# Minibinder design review: IraD/Gp25-like domain-containing protein

The target is an IraD/Gp25-like domain-containing protein from Bacillota.

Target sequence: MELKLRDGDYVPDGQGGVERVEGARELLERVLWKLTVRRGSFPLLPELGSRLYLLPRAKPGERSALAAQYAAEALADEAGLVLNTVTFTESGGTSTLRLELEWRGESFTVETVL

Starting binder: DMMRLLSIDMKIADLLARWKAAKARGDKEEMERLKKEMYGYIAQAKEVLKEMPSSLEPMIEAAERGIKELKKELN

The two are predicted to dock like this:
């Protein structure tokens, strides 16, 4: 199933997978804000969030590898989550991160604008 | 409940930044005032953590560790 989020929401790909897997909606919402929150912003939860905000400071040729690294880092505490693919694209001044992940035997896609 | 914890943590973040600035200039009176205010928000955070469902236990444990580390830094 594919979820595409623009303002912190998702778009199912037509099979209802998020609703078939108990807890999947909550997981995907948590994934999205872990990717979008700046790591280190919360003193009580210093490991919450990602370093994705640093990508504009990286050399362009390094950004895809760093995006994958930062996404994996942000989600490392999610038990049972398998991060299969991280795709980072830049077009027209817009950066987009797309994750293909697996949880409880189901596949999910998360997409966010950085 | 999650949003309440993050809201409290944002207030702690502001106070901690101001506490660090006071420390850099040697203002012990302001440091103590800010520390006391932060302890008030820490107490609120602990109450929120008690109300969180068991499905969020990893986050509860992380926040409890964060509280211990923050108290250590302030002392």
């Amino acid at each position: 199933m594919e979820l595409k989020l623009r303002d912190g929401d998702y778009v199912p790909d037509g099979q209802g997978g998020v609703e078939r897997v108990e807890g999947a909606r909550e997981l995907l919402e948590r994934v999205l804000w872990k990717l979008t929150v700046r790591r280190g912003s919360f003193p009580l939860l210093p490991e919450l969030g990602s370093r994705l905000y640093l990508l504009p400071r990286a050399k362009p040729g390094e950004r895809s590898a760093l995006a994958a690294q930062y996404a994996a880092e942000a989600l490392a505490d999610e038990a049972g989550l398998v991060l299969n693919t991280v795709t980072f694209t830049e077009s027209g001044g817009t950066s987009t991160l797309r994750l293909e992940l697996e949880w409880r035997g189901e596949s999910f896609t998360v997409e966010t604008v950085l | 409940d999650m949003m309440r914890l993050l809201s409290i943590d944002m207030k702690i973040a502001d106070l901690l930044a101001r506490w660090k600035a006071a420390k850099a200039r040697g203002d012990k009176e302001e440091m103590e005032r800010l520390k006391k205010e932060m302890y008030g928000y820490i107490a609120q955070a602990k109450e929120v953590l008690k109300e969180m469902p068991s499905s969020l236990e990893p986050m509860i444990e992380a926040a409890e560790r964060g509280i211990k580390e923050l108290k250590k830094e302030l002392n």

All structures and effects on binding described here are computed predictions, not laboratory measurements.

## Step 1: A13→E, L16→V, M59→A

Together, A13→E, L16→V and M59→A are predicted to hurt binding badly against the starting design, which serves as the reference. In the reference, binder A13 and L16 in helix 1 rest against P43 in a target loop, while binder M59 in helix 3 covers target L45. The variant cannot be placed reliably on the target. A charge beside the proline ring and two shortened nonpolar side chains could each weaken this hydrophobic patch.

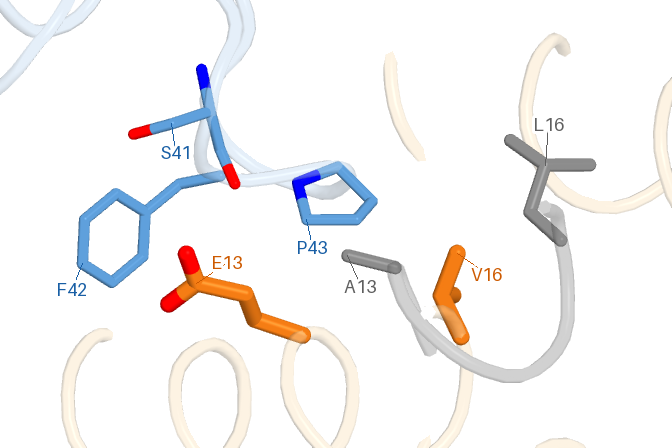
Binder edits A13→E and L16→V near target S41, F42 and P43, with old side chains in gray, new ones in orange and target residues in blue. Dashes in these pictures mark polar contacts in a single prediction; the text follows the consensus of the predictions, so the two can differ.

## Step 2: L5→V, A13→L, L70→A

With L5→V, A13→L and L70→A in place, the binder is predicted to fall far short of the reference, and its docking becomes uncertain. Binder L5 and L70 only graze target L45 and L44, respectively. Leucine may be too large where A13 meets target P43, though trimming the other two residues could also loosen the helical bundle.

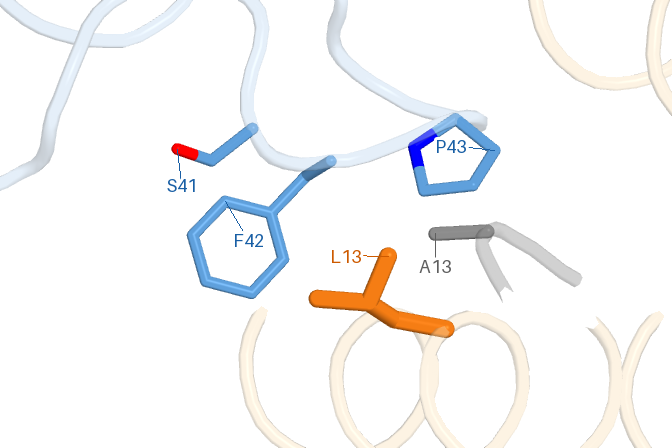
Binder edit A13→L beside target S41, F42 and P43.

## Step 3: A17→P, K36→Q, L56→Y

The binder carrying A17→P, K36→Q and L56→Y is expected to bind about as strongly as the reference. Positions 17 and 36 have no steady target contact before or after. In a binder loop, Y56 reaches target R30, which leucine does not, but the set brings no clear gain and is not kept.

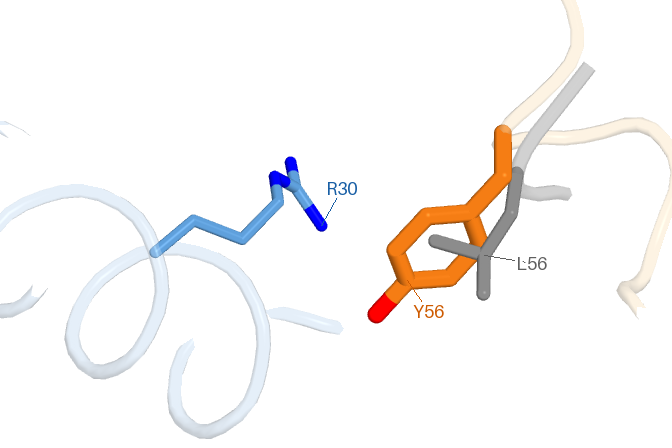
Binder edit L56→Y beside target R30.

## Step 4: M2→Q, D9→E, I12→R

Where M2→Q, D9→E and I12→R are made, predicted affinity drops sharply, and no dependable binding mode emerges. In the reference, binder D9 lies against target F42 and L44 and hydrogen bonds to the backbone of target L44 and L45. Glutamate keeps the charge, but its extra carbon may misalign those bonds. The other edits put polar groups on nonpolar surfaces, where M2 meets target W33 and I12 meets target P43 and L44.

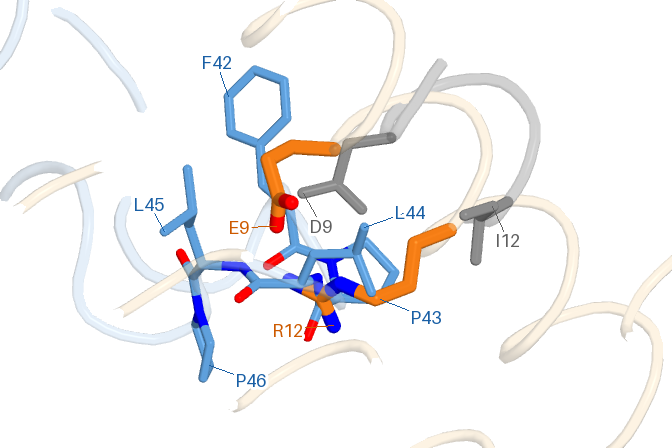
Binder edits D9→E and I12→R, laid onto the reference pose, near target F42 through P46.

## Step 5: M2→L, D9→E, A63→P

Modelled together, M2→L, D9→E and A63→P hurt binding severely and leave the binder's position unresolved. Position 2 stays hydrophobic this time, while the recurrence of D9→E casts suspicion on the longer acid. However, proline could also distort helix 3 where binder A63 brushes target L44 and L45.

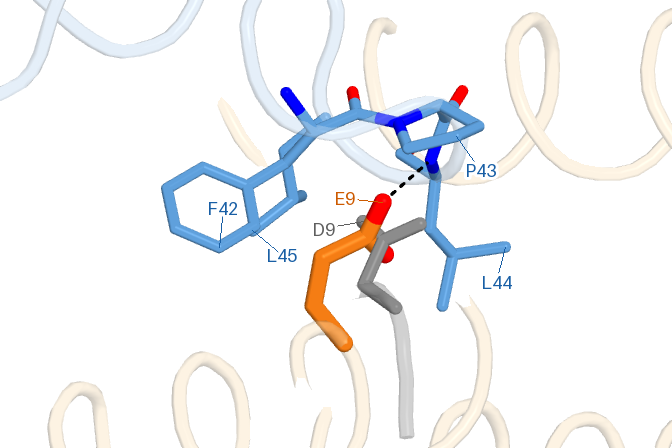
Binder edit D9→E beside target F42, P43, L44 and L45.

## Step 6: M2→I, A63→V, I67→L

With M2→I, A63→V and I67→L, the modelled binder greatly underperforms the reference and finds no convincing fit. All three edits preserve nonpolar character, so shape is the likelier problem. Valine adds a branch near target L44 and L45, while the other edits reshape the side chains that meet target W33 (binder M2) and L44 (binder I67).

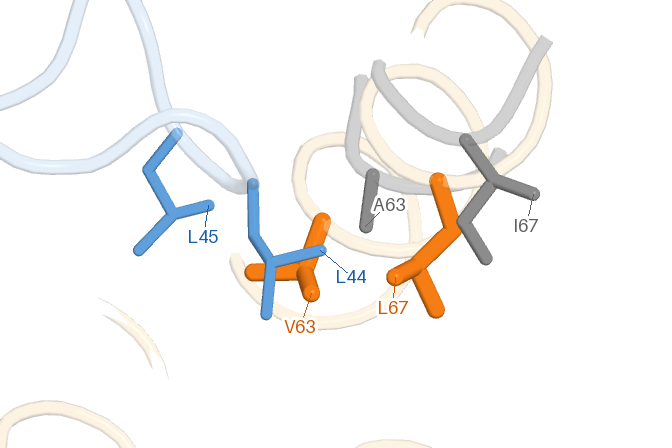
Binder edits A63→V and I67→L near target L44 and L45.

## Step 7: L5→V, L6→M, I12→F

The variant with L5→V, L6→M and I12→F is predicted to bind far more weakly than the reference. Its contacts cannot be read with confidence. In the reference, binder L6 sits against target F42, and I12 against target P43 and L44. A flexible methionine or a broad phenyl ring may follow that surface less closely than these branched side chains do.

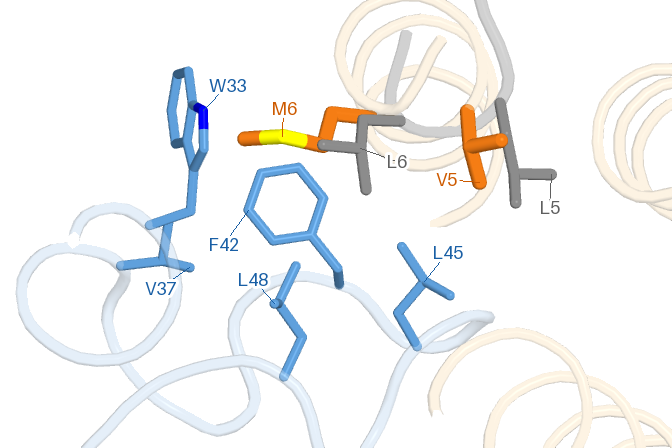
Binder edits L6→M and L5→V among target W33, V37, F42, L45 and L48.

## Step 8: D9→L, A62→L, A63→V

Where D9→L, A62→L and A63→V are made, computed affinity falls steeply, with no trustworthy placement. A leucine side chain cannot make the hydrogen bonds that binder D9 forms with the target backbone. Enlarging both alanines, which lightly touch target L44 and L45, may also crowd the loop.

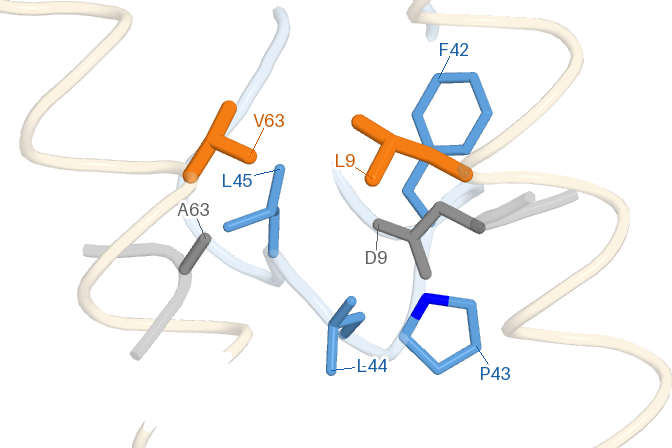
Binder edits D9→L and A63→V around target F42 through L45.

## Step 9: I12→Y, A13→W, G66→V

The combination of I12→Y, A13→W and G66→V does heavy damage to predicted binding, and the complex is poorly defined. All three original residues border target P43, with I12 and G66 also next to target L44. Each edit adds volume, plausibly filling space that the target loop needs.

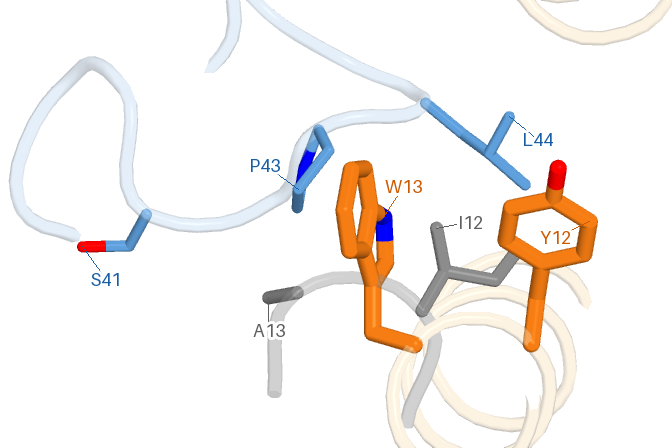
Binder edits A13→W and I12→Y near target S41, P43 and L44.

## Step 10: D1→M, E51→K, E64→Q

With D1→M, E51→K and E64→Q in place, the binder is predicted to roughly match the reference, which stays unchanged. None of these positions holds a steady target contact in either design. That probably explains why a sizeable shift in charge matters so little.

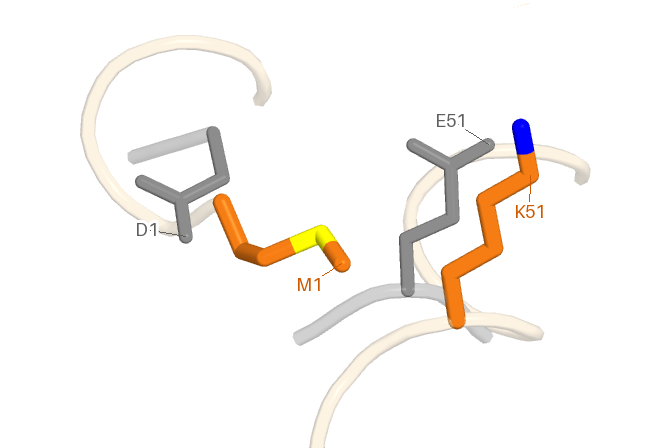
Binder edits D1→M and E51→K, with no target residue close enough to draw.

## Step 11: D9→G, L16→A, M59→N

The binder bearing D9→G, L16→A and M59→N is expected to bind much more weakly than the reference, and it lacks a credible docked position. Glycine removes the carboxylate that engages the target backbone and may destabilize helix 1. The other edits withdraw nonpolar surface from target P43 and L45, so making room around the loop appears to carry its own cost.

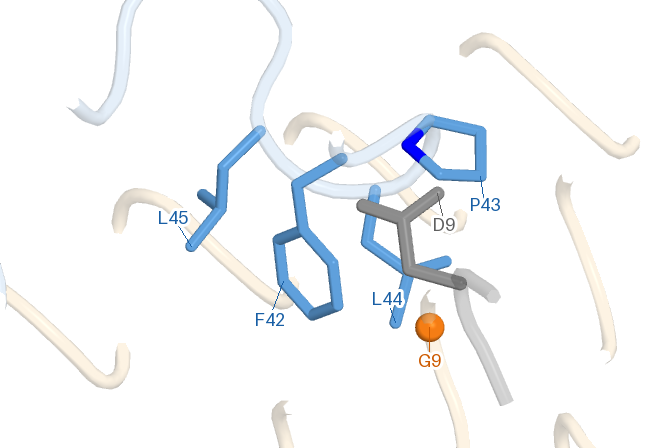
Binder edit D9→G beside target F42 through L45.

## Step 12: D9→V, I12→Y, A63→I

Where D9→V, I12→Y and A63→I are made, modelled affinity plunges and the binding geometry is uncertain. Valine cannot replace the side-chain hydrogen bonds of binder D9, and tyrosine and isoleucine add bulk around target L44. Either effect could account for the loss.

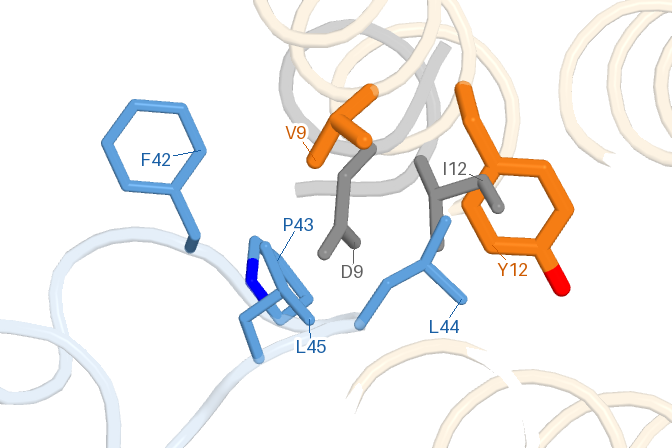
Binder edits D9→V and I12→Y near target F42 through L45.

## Step 13: L6→Y, A63→I, I67→Y

Evaluated together, L6→Y, A63→I and I67→Y greatly impair predicted binding. No reliable arrangement is found, so the explanation rests on the old contacts: binder L6 against target F42, and A63 and I67 beside target L44. Larger side chains from both helices may hold the loop away from the binder.

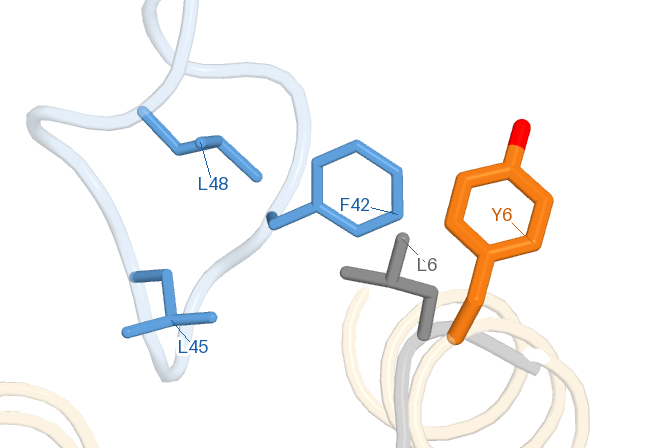
Binder edit L6→Y, laid onto the reference pose, near target F42, L45 and L48.

## Step 14: M2→L, M3→P, L56→Y

With M2→L, M3→P and L56→Y in place, the binder is predicted to outbind the reference by a wide margin. All three edits carry forward into the new reference.

Binder L2 keeps the contact with target W33, and P3 now joins it, where M3 had no steady contact. Proline offers a compact nonpolar ring to the indole and is usually tolerated in the first turn of a helix. Binder Y56, unlike the leucine it replaces, lies along target E26 and R30 and hydrogen bonds to target E29. Tyrosine suits such a site because its ring can cover the carbon stems of charged residues while its hydroxyl reaches a carboxylate.

The gain plausibly comes from this broader hold on the helical part of the site. No single edit can take the credit: L56→Y also appears in the neutral step 3, reaching only target R30, and M2→L in the loss at step 5.

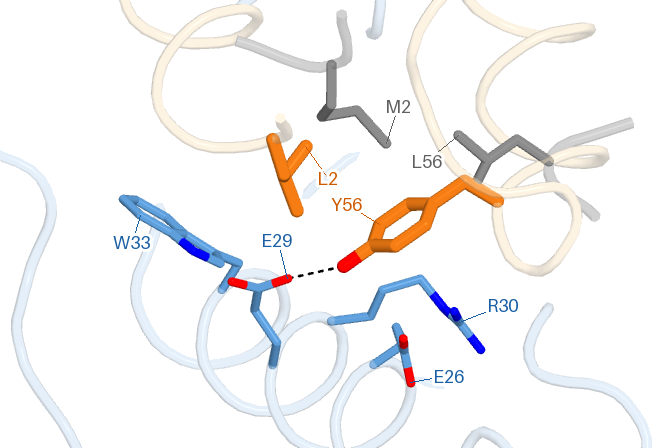
Binder edits L56→Y and M2→L near target E26, E29, R30 and W33.

## Step 15: P3→M, L6→W, D9→K

The variant with P3→M, L6→W and D9→K is computed to bind far more weakly than the new reference, with no well-supported docking. It gives up the proline against target W33 and puts a large indole where binder L6 now fits among target W33, F42 and L48. Lysine at position 9 reverses the charge and cannot accept hydrogen bonds from backbone amides.

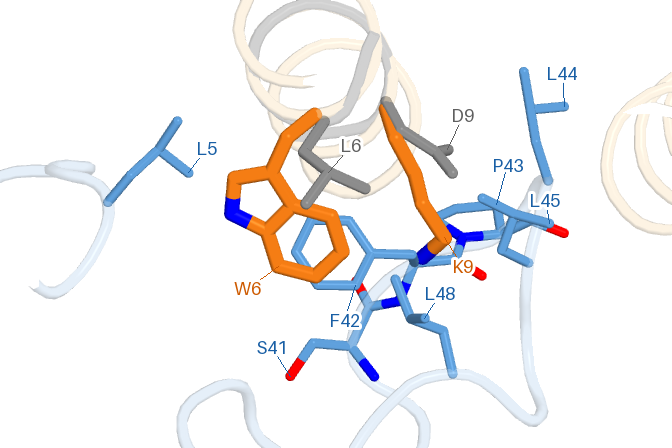
Binder edits L6→W and D9→K, laid onto the reference pose, near target residues including F42, L44, L45 and L48.

## Step 16: D1→S, A62→K, N75→S

Where D1→S, A62→K and N75→S are made, predicted affinity climbs, and this design becomes the reference. Binder A62 only skims target L44 and L45, whereas K62 reaches target D77 to form a salt bridge. Neither end of the binder makes steady target contact before or after. The lysine is therefore the likeliest contributor, although it is not tested alone.

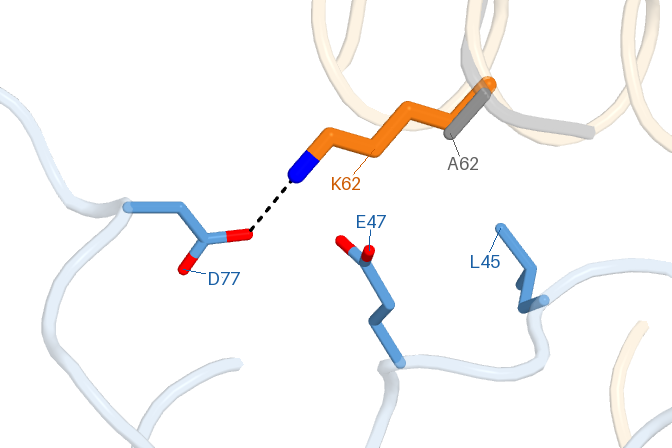
Binder edit A62→K near target L45, E47 and D77.

## Step 17: L6→Y, L16→I, A63→Y

Taken together, L6→Y, L16→I and A63→Y hurt predicted binding badly. Binder Y6 retains target W33 and F42 but loses L48, and I16 no longer holds target P43. Binder Y63 touches target L44 as well as the L45 that alanine meets in the reference.

The effects spread to unedited residues. Binder D9 loses its hydrogen bond to the backbone of target L45, while binder M10 and I12 leave target F42 and P43, respectively. New contacts from binder L5, D9 and P53 to target F42, P43 and E26, respectively, do not compensate. The larger rings seem to shift how the loop is seated.

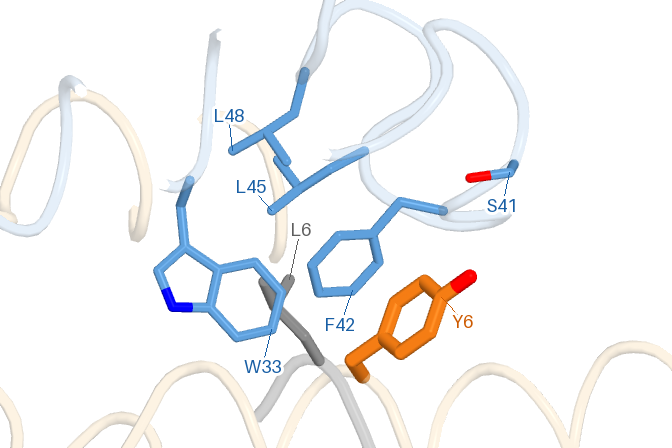
Binder edit L6→Y among target W33, S41, F42, L45 and L48.

## Step 18: A17→P, A43→P, P58→N

With A17→P, A43→P and P58→N, the binder is expected to perform about like the reference, and the edits are not kept. Neither new proline has a steady target contact, and N58 just brushes target D77. Binder K62 gains a salt bridge to target E47, and binder L70 settles against target L44. The contacts do not explain why these additions bring no benefit.

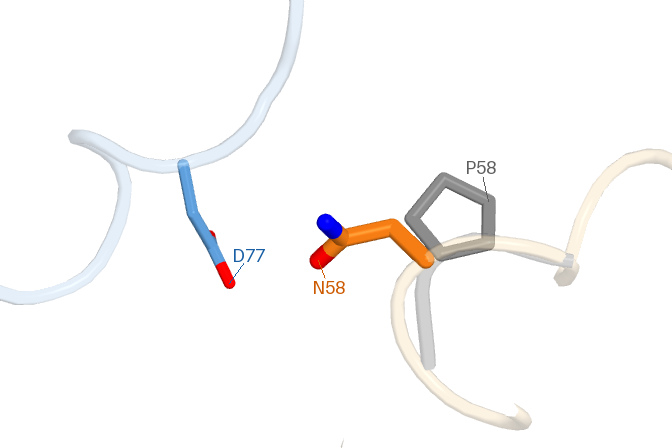
Binder edit P58→N beside target D77.

## Step 19: P58→N, E69→D, K72→A

The binder with P58→N, E69→D and K72→A is predicted to bind about as strongly as the reference, which stands. Binder N58 again makes only glancing contact with target D77, and positions 69 and 72 stay out of the interface. A new hydrogen bond from binder S7 to the backbone of target L3 brings no evident gain.

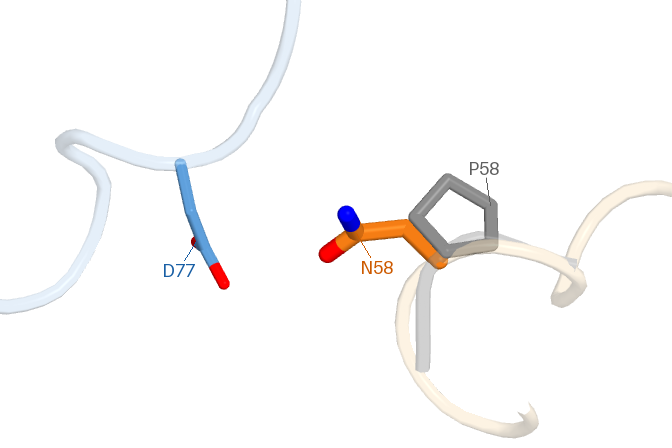
Binder edit P58→N with target D77.

## The resulting design

The best design comes from step 16 and is predicted to bind far better than the start, with a confidently modelled interface. It carries D1→S, M2→L, M3→P, L56→Y, A62→K and N75→S.

Final binder: SLPRLLSIDMKIADLLARWKAAKARGDKEEMERLKKEMYGYIAQAKEVLKEMPSSYEPMIEKAERGIKELKKELS

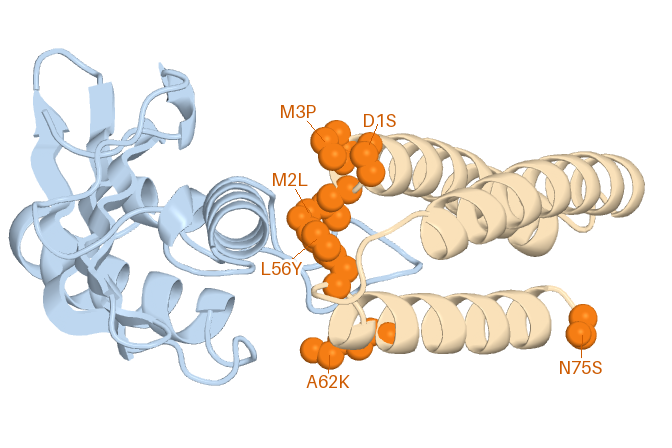
The final complex, with the target in pale blue, the binder in pale orange and side chains that differ from the start as orange spheres.

## What this target wants from a binder

The predictions favor a close fit around the target loop from F42 to L45. Binder position 9 appears to need aspartate for its hydrogen bonds to the loop backbone. Aliphatic binder side chains surround it: L6 and M10 on target F42; I12, A13 and L16 on target P43; I12 and I67 on target L44; and M59 and A63 on target L45.

The predicted gains come at the edges of that core. They favor compact nonpolar residues at binder positions 2 and 3 against target W33, tyrosine at 56 against target E26, E29 and R30, and lysine at 62 within reach of target D77.

The predictions argue against replacing binder D9, enlarging A13 or A63, shortening L16 or M59, or putting aromatic rings at 6, 12 or 67. Edits away from the interface appear to change little. Because every edit is assessed alongside others, each single-position preference remains an inference.